Minibinder variants against Anaerococcus Cys-tRNA(Pro)/Cys-tRNA(Cys) deacylase

This site on the Cys-tRNA(Pro)/Cys-tRNA(Cys) deacylase of Anaerococcus mixes nonpolar patches with charges of both signs, spread over helices, strands and loops. A binder has to cover the nonpolar surface while leaving each charged group either a partner or access to water. All structures and changes in binding described here are computed, and none is measured at the bench.

Target sequence: MKKEIKTNAMRILDNLNIDYEHVDYELEGDFTSAVDIAEKTHEDIDIVYKTLATISKDKEVFVLVIPAADSIDFKKAARACGVKSLSMLHLKDLKKTVGYERGATTAIAMKKDYPVVLDEKARNHNIIKVSAGKIGHGLKLRPDDFIKATKGKYEDITQ

Starting minibinder, 65 residues: DDLEETNPEFYQFLLEAFRYLYKTKGKSLREVFRVARFLGAKYGGDASEEEIERALDKAERKVLQ

This is the structural model for those sequences.
Amino acid sequence: MKKEIKTNAMRILDNLNIDYEHVDYELEGDFTSAVDIAEKTHEDIDIVYKTLATISKDKEVFVLVIPAADSIDFKKAARACGVKSLSMLHLKDLKKTVGYERGATTAIAMKKDYPVVLDEKARNHNIIKVSAGKIGHGLKLRPDDFIKATKGKYEDITQ
Amino acid sequence: DDLEETNPEFYQFLLEAFRYLYKTKGKSLREVFRVARFLGAKYGGDASEEEIERALDKAERKVLQ
Repeated sequence: MKKEIKTNAMRILDNLNIDYEHVDYELEGDFTSAVDIAEKTHEDIDIVYKTLATISKDKEVFVLVIPAADSIDFKKAARACGVKSLSMLHLKDLKKTVGYERGATTAIAMKKDYPVVLDEKARNHNIIKVSAGKIGHGLKLRPDDFIKATKGKYEDITQ
Repeated sequence: DDLEETNPEFYQFLLEAFRYLYKTKGKSLREVFRVARFLGAKYGGDASEEEIERALDKAERKVLQ
């Protein structure tokens, strides 16, 4: 029996009257299917975003949202955040810091109002996909609405 | 953390995807890394960003040898 899911991120979007589409990120098929998906759906790959928690030497947390196909440029990210350097928040600290497991981290409903930076390439898309805050669940929404919901900013932070 | 040790089936998935895209389909290394990163982020479960990047570097070394 399928259970309807409403995450805290979705509740925040509802309260802001932001349009979004809830999608399932369930793994489908075997190895062959995953490779076929990767080959055939480059447009989809470019709109899937991952949420990465980082920390400065002064223990300031910054939440970086970048294309899943890209990696952080830590020098650009540090400049964008106004700090000398950034490193990844260790997985052991992730849940207590941001309130989410790895693979389910969302910037929309964190435990605190950590600064959020969305990679500037997001401006080129009508829609991006981010985690809904629960493994297997994602949200499609406009990048500008993501910025509104997170009070974030666009910056160039990828390699 | 070494993904080949902690999730060997997923590491093999990434390695075979890397090999297929590079050797069979003739994609550039840049394209192969982009697709493999996407697969890591989407299907990697609890694997960290660093574990995925190290696994891809390892896969590159194996495929190019």

In the starting model, the binder's first helix lays F13 against target F31 and A34, and Y20 against target V35 and E39. On the second helix, R34 pairs with target D46 and D70, R37 lies along target A69, D70 and S71, and F38 covers target I45, V48 and A69. The following loop meets target R102, and E49 on the third helix pairs with target K50. Each design below adds one or more binder mutations to the running best and is compared with it.

1. A36V seems, in the prediction, to help binding. This second-helix position has no lasting contact with the target as either alanine or valine, so the contacts do not explain the gain. The larger side chain may improve packing within the binder. The mutation is carried forward.

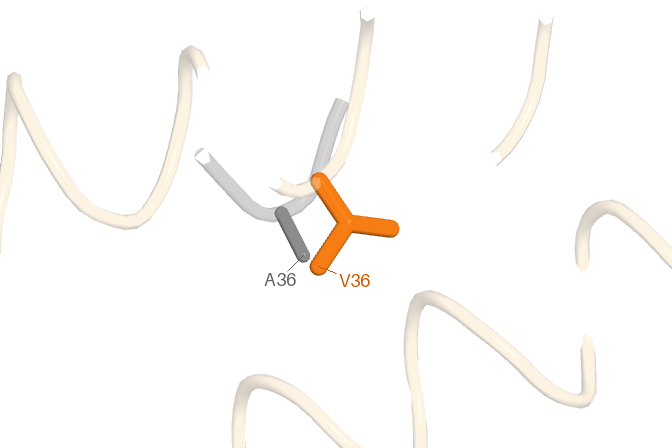
Close-up of A36V, with the old side chain gray and the new one orange; target residues, blue in the close-ups, are too distant to appear here. Only one of the repeated predictions is pictured each time, with dashes for its possible hydrogen bonds; only those that persist from model to model count as bonds in the text.

2. The G45L variant is predicted to bind the target far less strongly than the running best. Binder G45, in the loop after the second helix, only grazes target R102, and the leucine variant cannot be placed reliably on the target. Replacing glycine restricts the backbone, which may matter in this particular sequence, but the contacts give no clear cause.

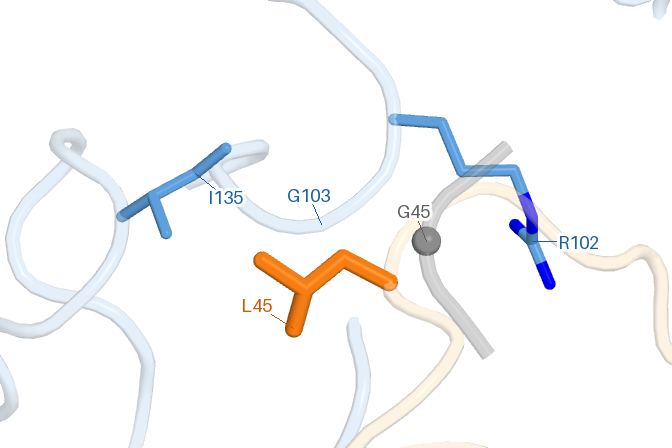
G45L laid onto the earlier design's pose, with target R102, G103 and I135.

3. The computed outcome of E49D for engagement of the target is a loss. Aspartate keeps the salt bridge to target K50 but rests against target L52 instead of M88, while binder K42 gains a salt bridge to target E43. Since the charge is unchanged, the extra reach of glutamate is probably what suits this spot. E49 stays.

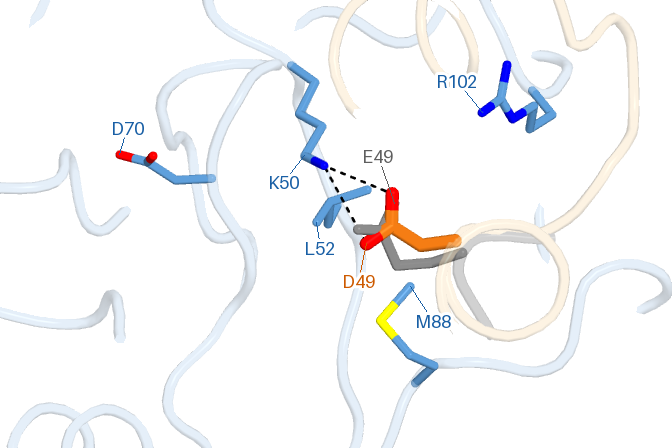
E49D with target K50, L52, D70, M88 and R102.

4. Predicted binding, given E16K+A41L, drops sharply. Beforehand, binder E16 on the first helix brushes target A34, and binder A41 on the second brushes target K50 and A68. The variant has no dependable bound model, so the charge reversal and the added branched side chain cannot be judged separately. Neither is kept.

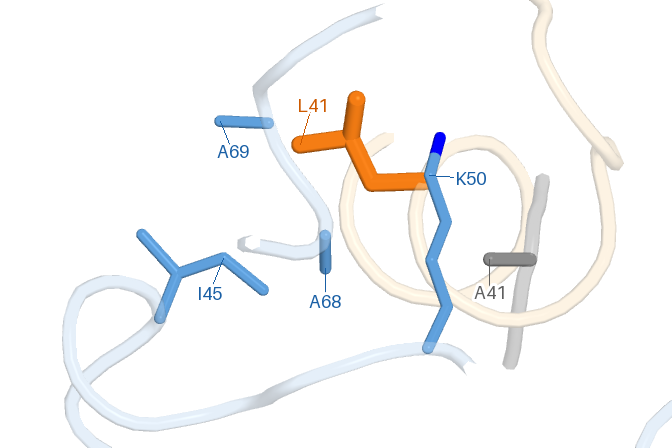
A41L with target I45, K50, A68 and A69.

5. V32T+G45L appears to help binding in the model. Binder position 32, on the second helix, makes no steady target contact with either side chain. L45 lightly touches target G103 and I135 as well as R102, and binder G44 gains a backbone hydrogen bond to R102. Only V32T separates this design from design 2, so threonine seems to make the leucine acceptable, by a route the contacts do not reveal. Both mutations join the running best.

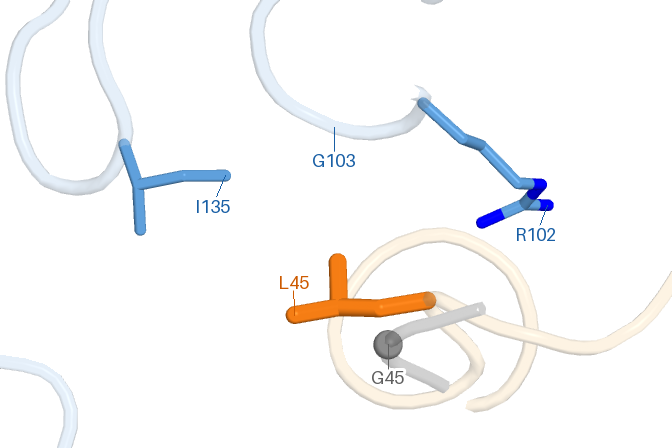
G45L with target R102, G103 and I135.

6. The A41Q variant is expected to bind less strongly than the running best. Binder A41 now makes a backbone hydrogen bond to target R102. Glutamine also hydrogen bonds to R102 and adds packing against target K50. Its polar amide may cost more to strip of water than those contacts repay, and the mutation is set aside.

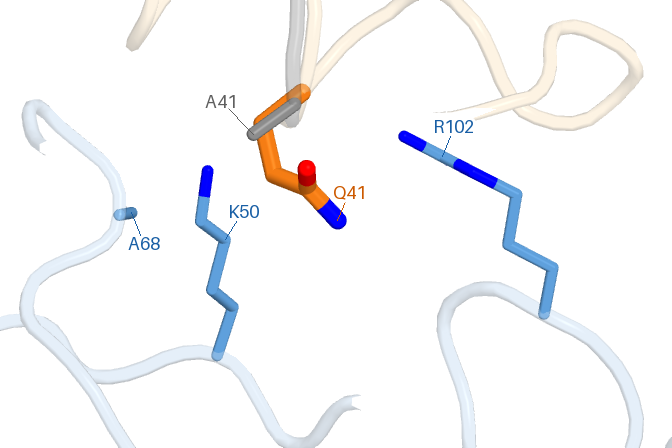
A41Q with target K50, A68 and R102.

7. For I52V+E53L, the predicted outcome is a large loss of engagement. These third-helix residues lie at the margin of the interface, I52 near target R102 and E53 near target S71, and the variant finds no reliable placement. Such faint contacts do not account for the loss, though altered packing within the binder might. The pair is discarded.

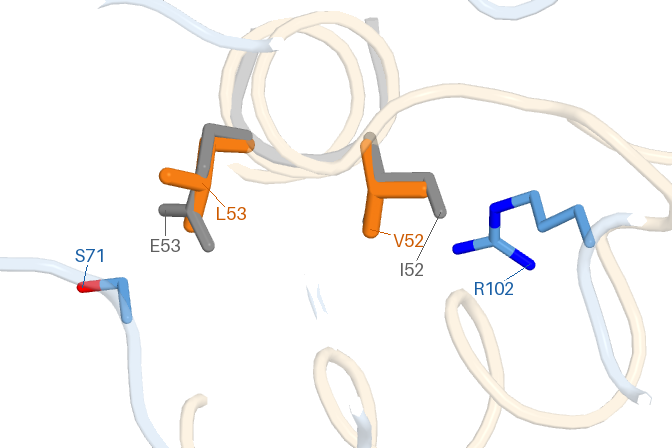
I52V+E53L laid onto the earlier design's pose, with target S71 and R102.

8. With R34T+F38I, modelled binding falls steeply. Binder R34 bridges target D46 and D70, while F38 covers the nonpolar patch of target I45, V48, A68 and A69. No trustworthy complex emerges for the variant. Threonine lacks arginine's charge and reach, and isoleucine lacks the broad ring, so either could be responsible. R34 and F38 stay.

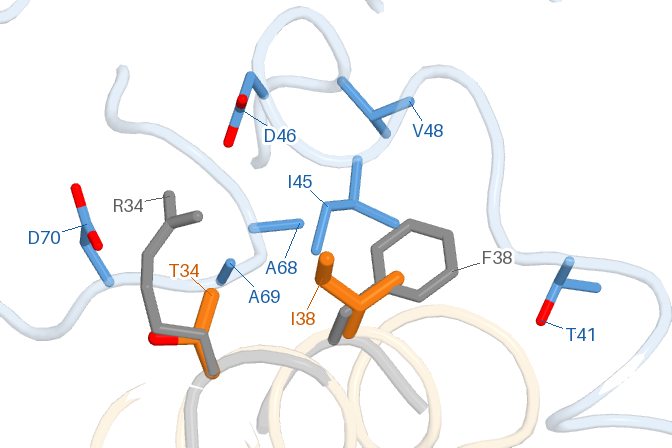
R34T+F38I laid onto the earlier design's pose, with target residues including I45, D46, V48 and D70.

9. R34H+R37H is predicted to hurt binding badly. Besides the salt bridges of R34, this pair puts at stake the hydrogen bond from binder R37 to the backbone of target A69 and its packing along A69, D70 and S71. The variant's position on the target is uncertain. Histidine is shorter and mostly neutral, probably a poor substitute beside these acidic residues. Both arginines are retained.

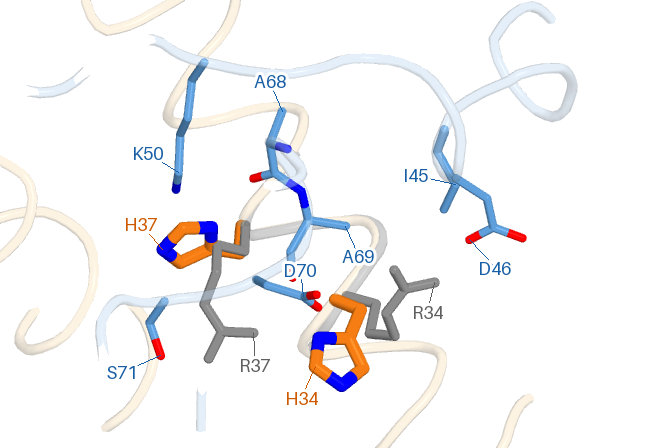
R34H+R37H laid onto the earlier design's pose, with target residues including D46, A69, D70 and S71.

10. It seems from the model that the A47Y variant binds less strongly than the running best. This loop position keeps its backbone hydrogen bond to target R102, but binder G44 loses its own, while binder Y43 gains a hydrogen bond to target E28. The bulky ring may disturb the fit of the loop around R102. Alanine stays.

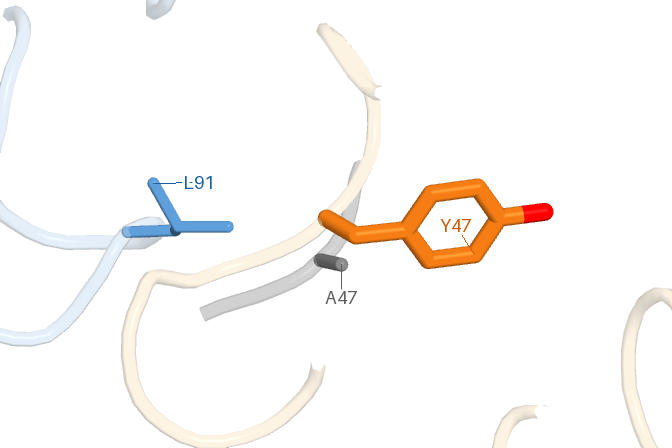
A47Y with target L91.

11. The expected outcome of R34P+A47M for engagement is a large loss, and the complex cannot be modelled with confidence. Proline removes the charge that pairs with target D46 and D70 and tends to break helices. That makes it the likelier cause, although methionine, at a position whose backbone bonds to target R102, may contribute. Neither is carried forward.

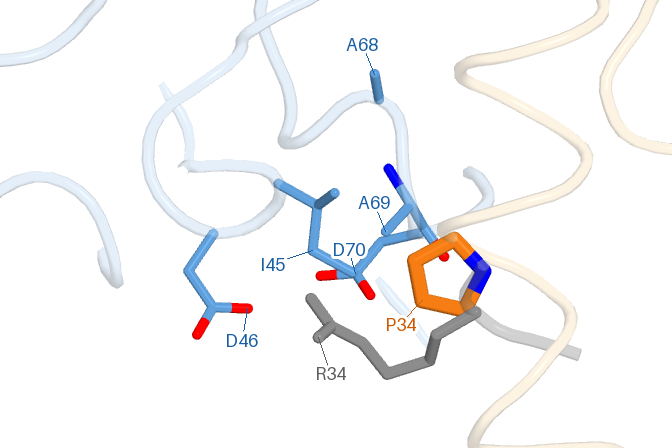
R34P laid onto the earlier design's pose, with target I45, D46, A68, A69 and D70.

12. Computed binding, given A41W+K42R, rises greatly. Binder W41 keeps the backbone hydrogen bond to target R102 and adds packing against target V48, K50 and A68. Where K42 only grazes target L27, R42 lies against Y25 and L27 and forms a salt bridge to E43, despite the nearby positive charge of target K129. Binder G40 also gains a backbone hydrogen bond to R102, and binder Y43 and E49 gain packing against target L27 and K50, respectively. A broad ring and a long cation plausibly fill underused surface, though their shares of the gain are unknown. Both enter the running best.

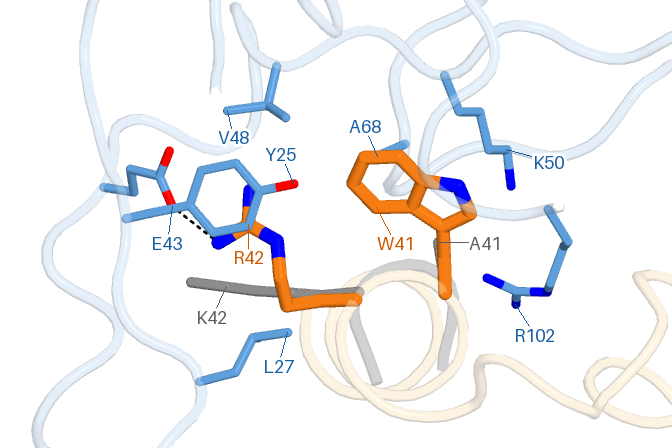
A41W+K42R with target Y25, L27, E43, V48, K50, A68 and R102.

13. V35Y seems not to matter for predicted binding. Valine at this second-helix position of the binder scarcely reaches target I45, whereas tyrosine sits against target A38 and I45. Binder L21 loses its contact with A38, however, so one contact may simply replace another. The running best keeps valine.

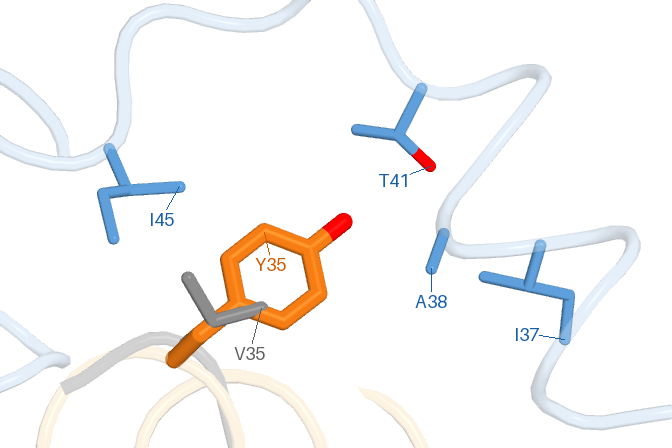
V35Y with target I37, A38, T41 and I45.

14. The F10M+D46S variant is predicted to bind about as strongly as the running best. On the first helix, methionine rests on target F31 as phenylalanine does. In the binder's loop, position 46 only skims target L91 as either aspartate or serine. Both positions appear to have some latitude, but the mutations are not adopted.

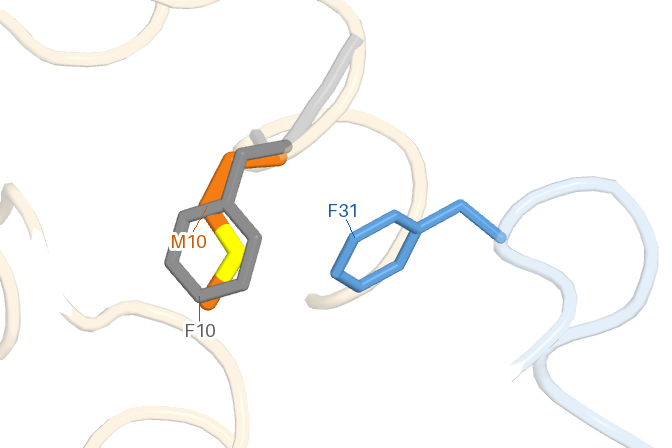
F10M with target F31.

15. The modelled outcome of V35I+R42Y is a loss of engagement. Binder I35 reaches target A38 and E39, and Y42 still covers target Y25 and L27, but the salt bridge to target E43 is gone. Binder F10, G40 and L45 also lose their respective contacts with target F31, R102 and I135. The missing charge is a plausible cause, although neither mutation is tested alone. Both are left behind.

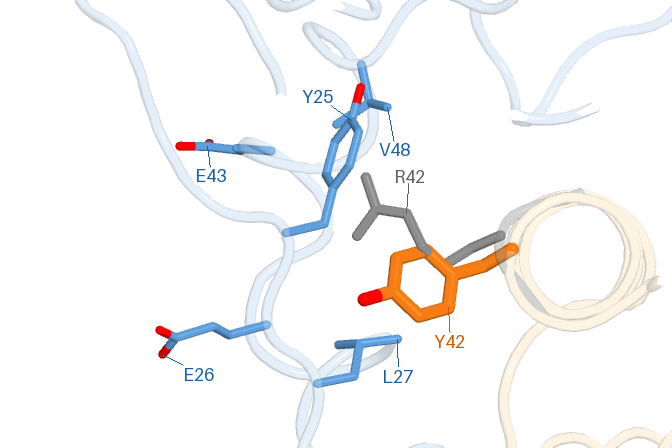
R42Y with target Y25, E26, L27, E43 and V48.

16. Given L21M+E49Q, expected binding drops. On the first helix, M21 gives up leucine's contact with target A38. Q49 stays against target L52 and M88 but offers K50 a hydrogen bond in place of a salt bridge. New hydrogen bonds from binder R37 and E53 to target S71 apparently do not make up for the lost packing, the lost charge or both. L21 and E49 remain.

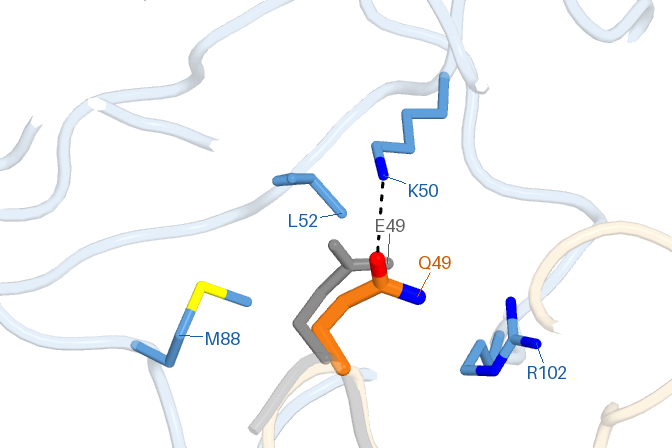
E49Q with target K50, L52, M88 and R102.

17. R37D is computed to hurt binding severely. Aspartate keeps none of arginine's contacts with target A69, D70 and S71, and the binder shifts. Its R34 loses target D70, F38 loses A69 and F10 loses F31, while its R42 and Y43 find target G103 and I135. A short acidic side chain probably cannot reach the A69 backbone and is repelled by D70. R37 is kept.

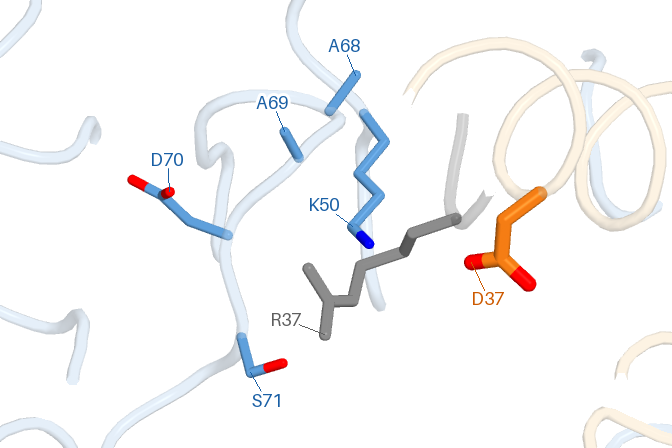
R37D with target K50, A68, A69, D70 and S71.

18. In the prediction, the R34K+R42M variant binds far less strongly than the running best and has no well-defined position on the target. Lysine keeps the charge at binder position 34 but may span target D46 and D70 less well than arginine's forked head. Methionine at 42 cannot form the salt bridge to target E43. Either change could be at fault, and both are rejected.

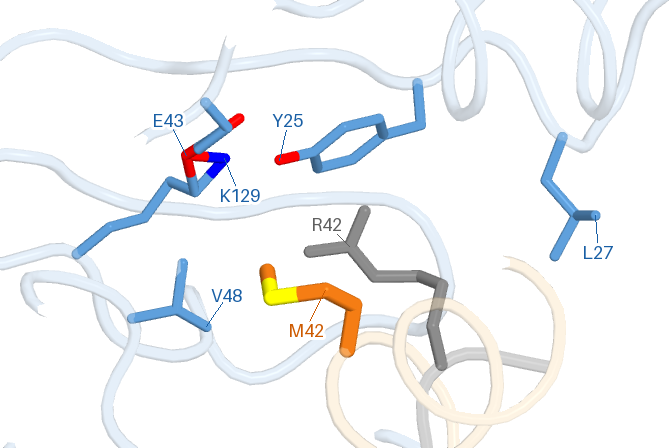
R42M with target Y25, L27, E43, V48 and K129.

19. For Y20N, the predicted outcome is essentially no change in engagement. Binder Y20 lies against target V35 and hydrogen bonds to target E39, whereas asparagine only brushes V35, and binder L21 loses its contact with target A38. These first-helix contacts therefore seem to contribute little. The running best keeps Y20.

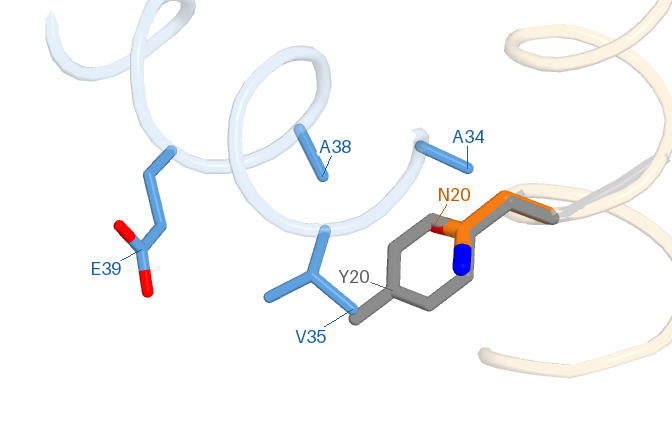
Y20N with target A34, V35, A38 and E39.

The best overall is design 12, which carries V32T+A36V+A41W+K42R+G45L. Its interface is modelled with confidence, and its predicted binding is far better than that of the starting design.

Final sequence: DDLEETNPEFYQFLLEAFRYLYKTKGKSLRETFRVVRFLGWRYGLDASEEEIERALDKAERKVLQ

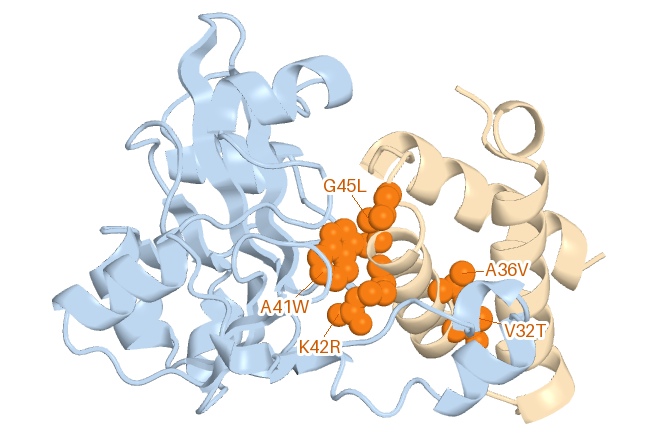
The whole final complex, with the target pale blue, the binder pale orange and the side chains that differ from the start as orange spheres.

The predictions favor an interface carried by the binder's second helix. Arginines at 34 and 37 suit the acidic region around target D46 and D70, with the evidence at 34 coming only from paired mutations. F38 supplies a ring for the nonpolar patch around target I45, V48 and A69. Tryptophan at 41 and arginine at 42 are favored together, the first covering target V48, K50 and A68, the second combining packing on target Y25 and L27 with a salt bridge to E43.

Beyond those side chains, the models favor backbone hydrogen bonds from binder positions 40, 41, 44 and 47 to target R102, a small residue at 47, and glutamate at 49 for target K50. Valine at 36 helps without steady target contact, and leucine at 45 is favored only alongside threonine at 32. Binder positions 10, 20, 35 and 46 accept some change. The predictions argue against an acid at 37, glutamine at 41, tyrosine at 47, a shorter acid at 49, and the pairs E16K+A41L and I52V+E53L. Every design that gives up an arginine at 34, 37 or 42 is predicted to bind less well, so those are best left in place.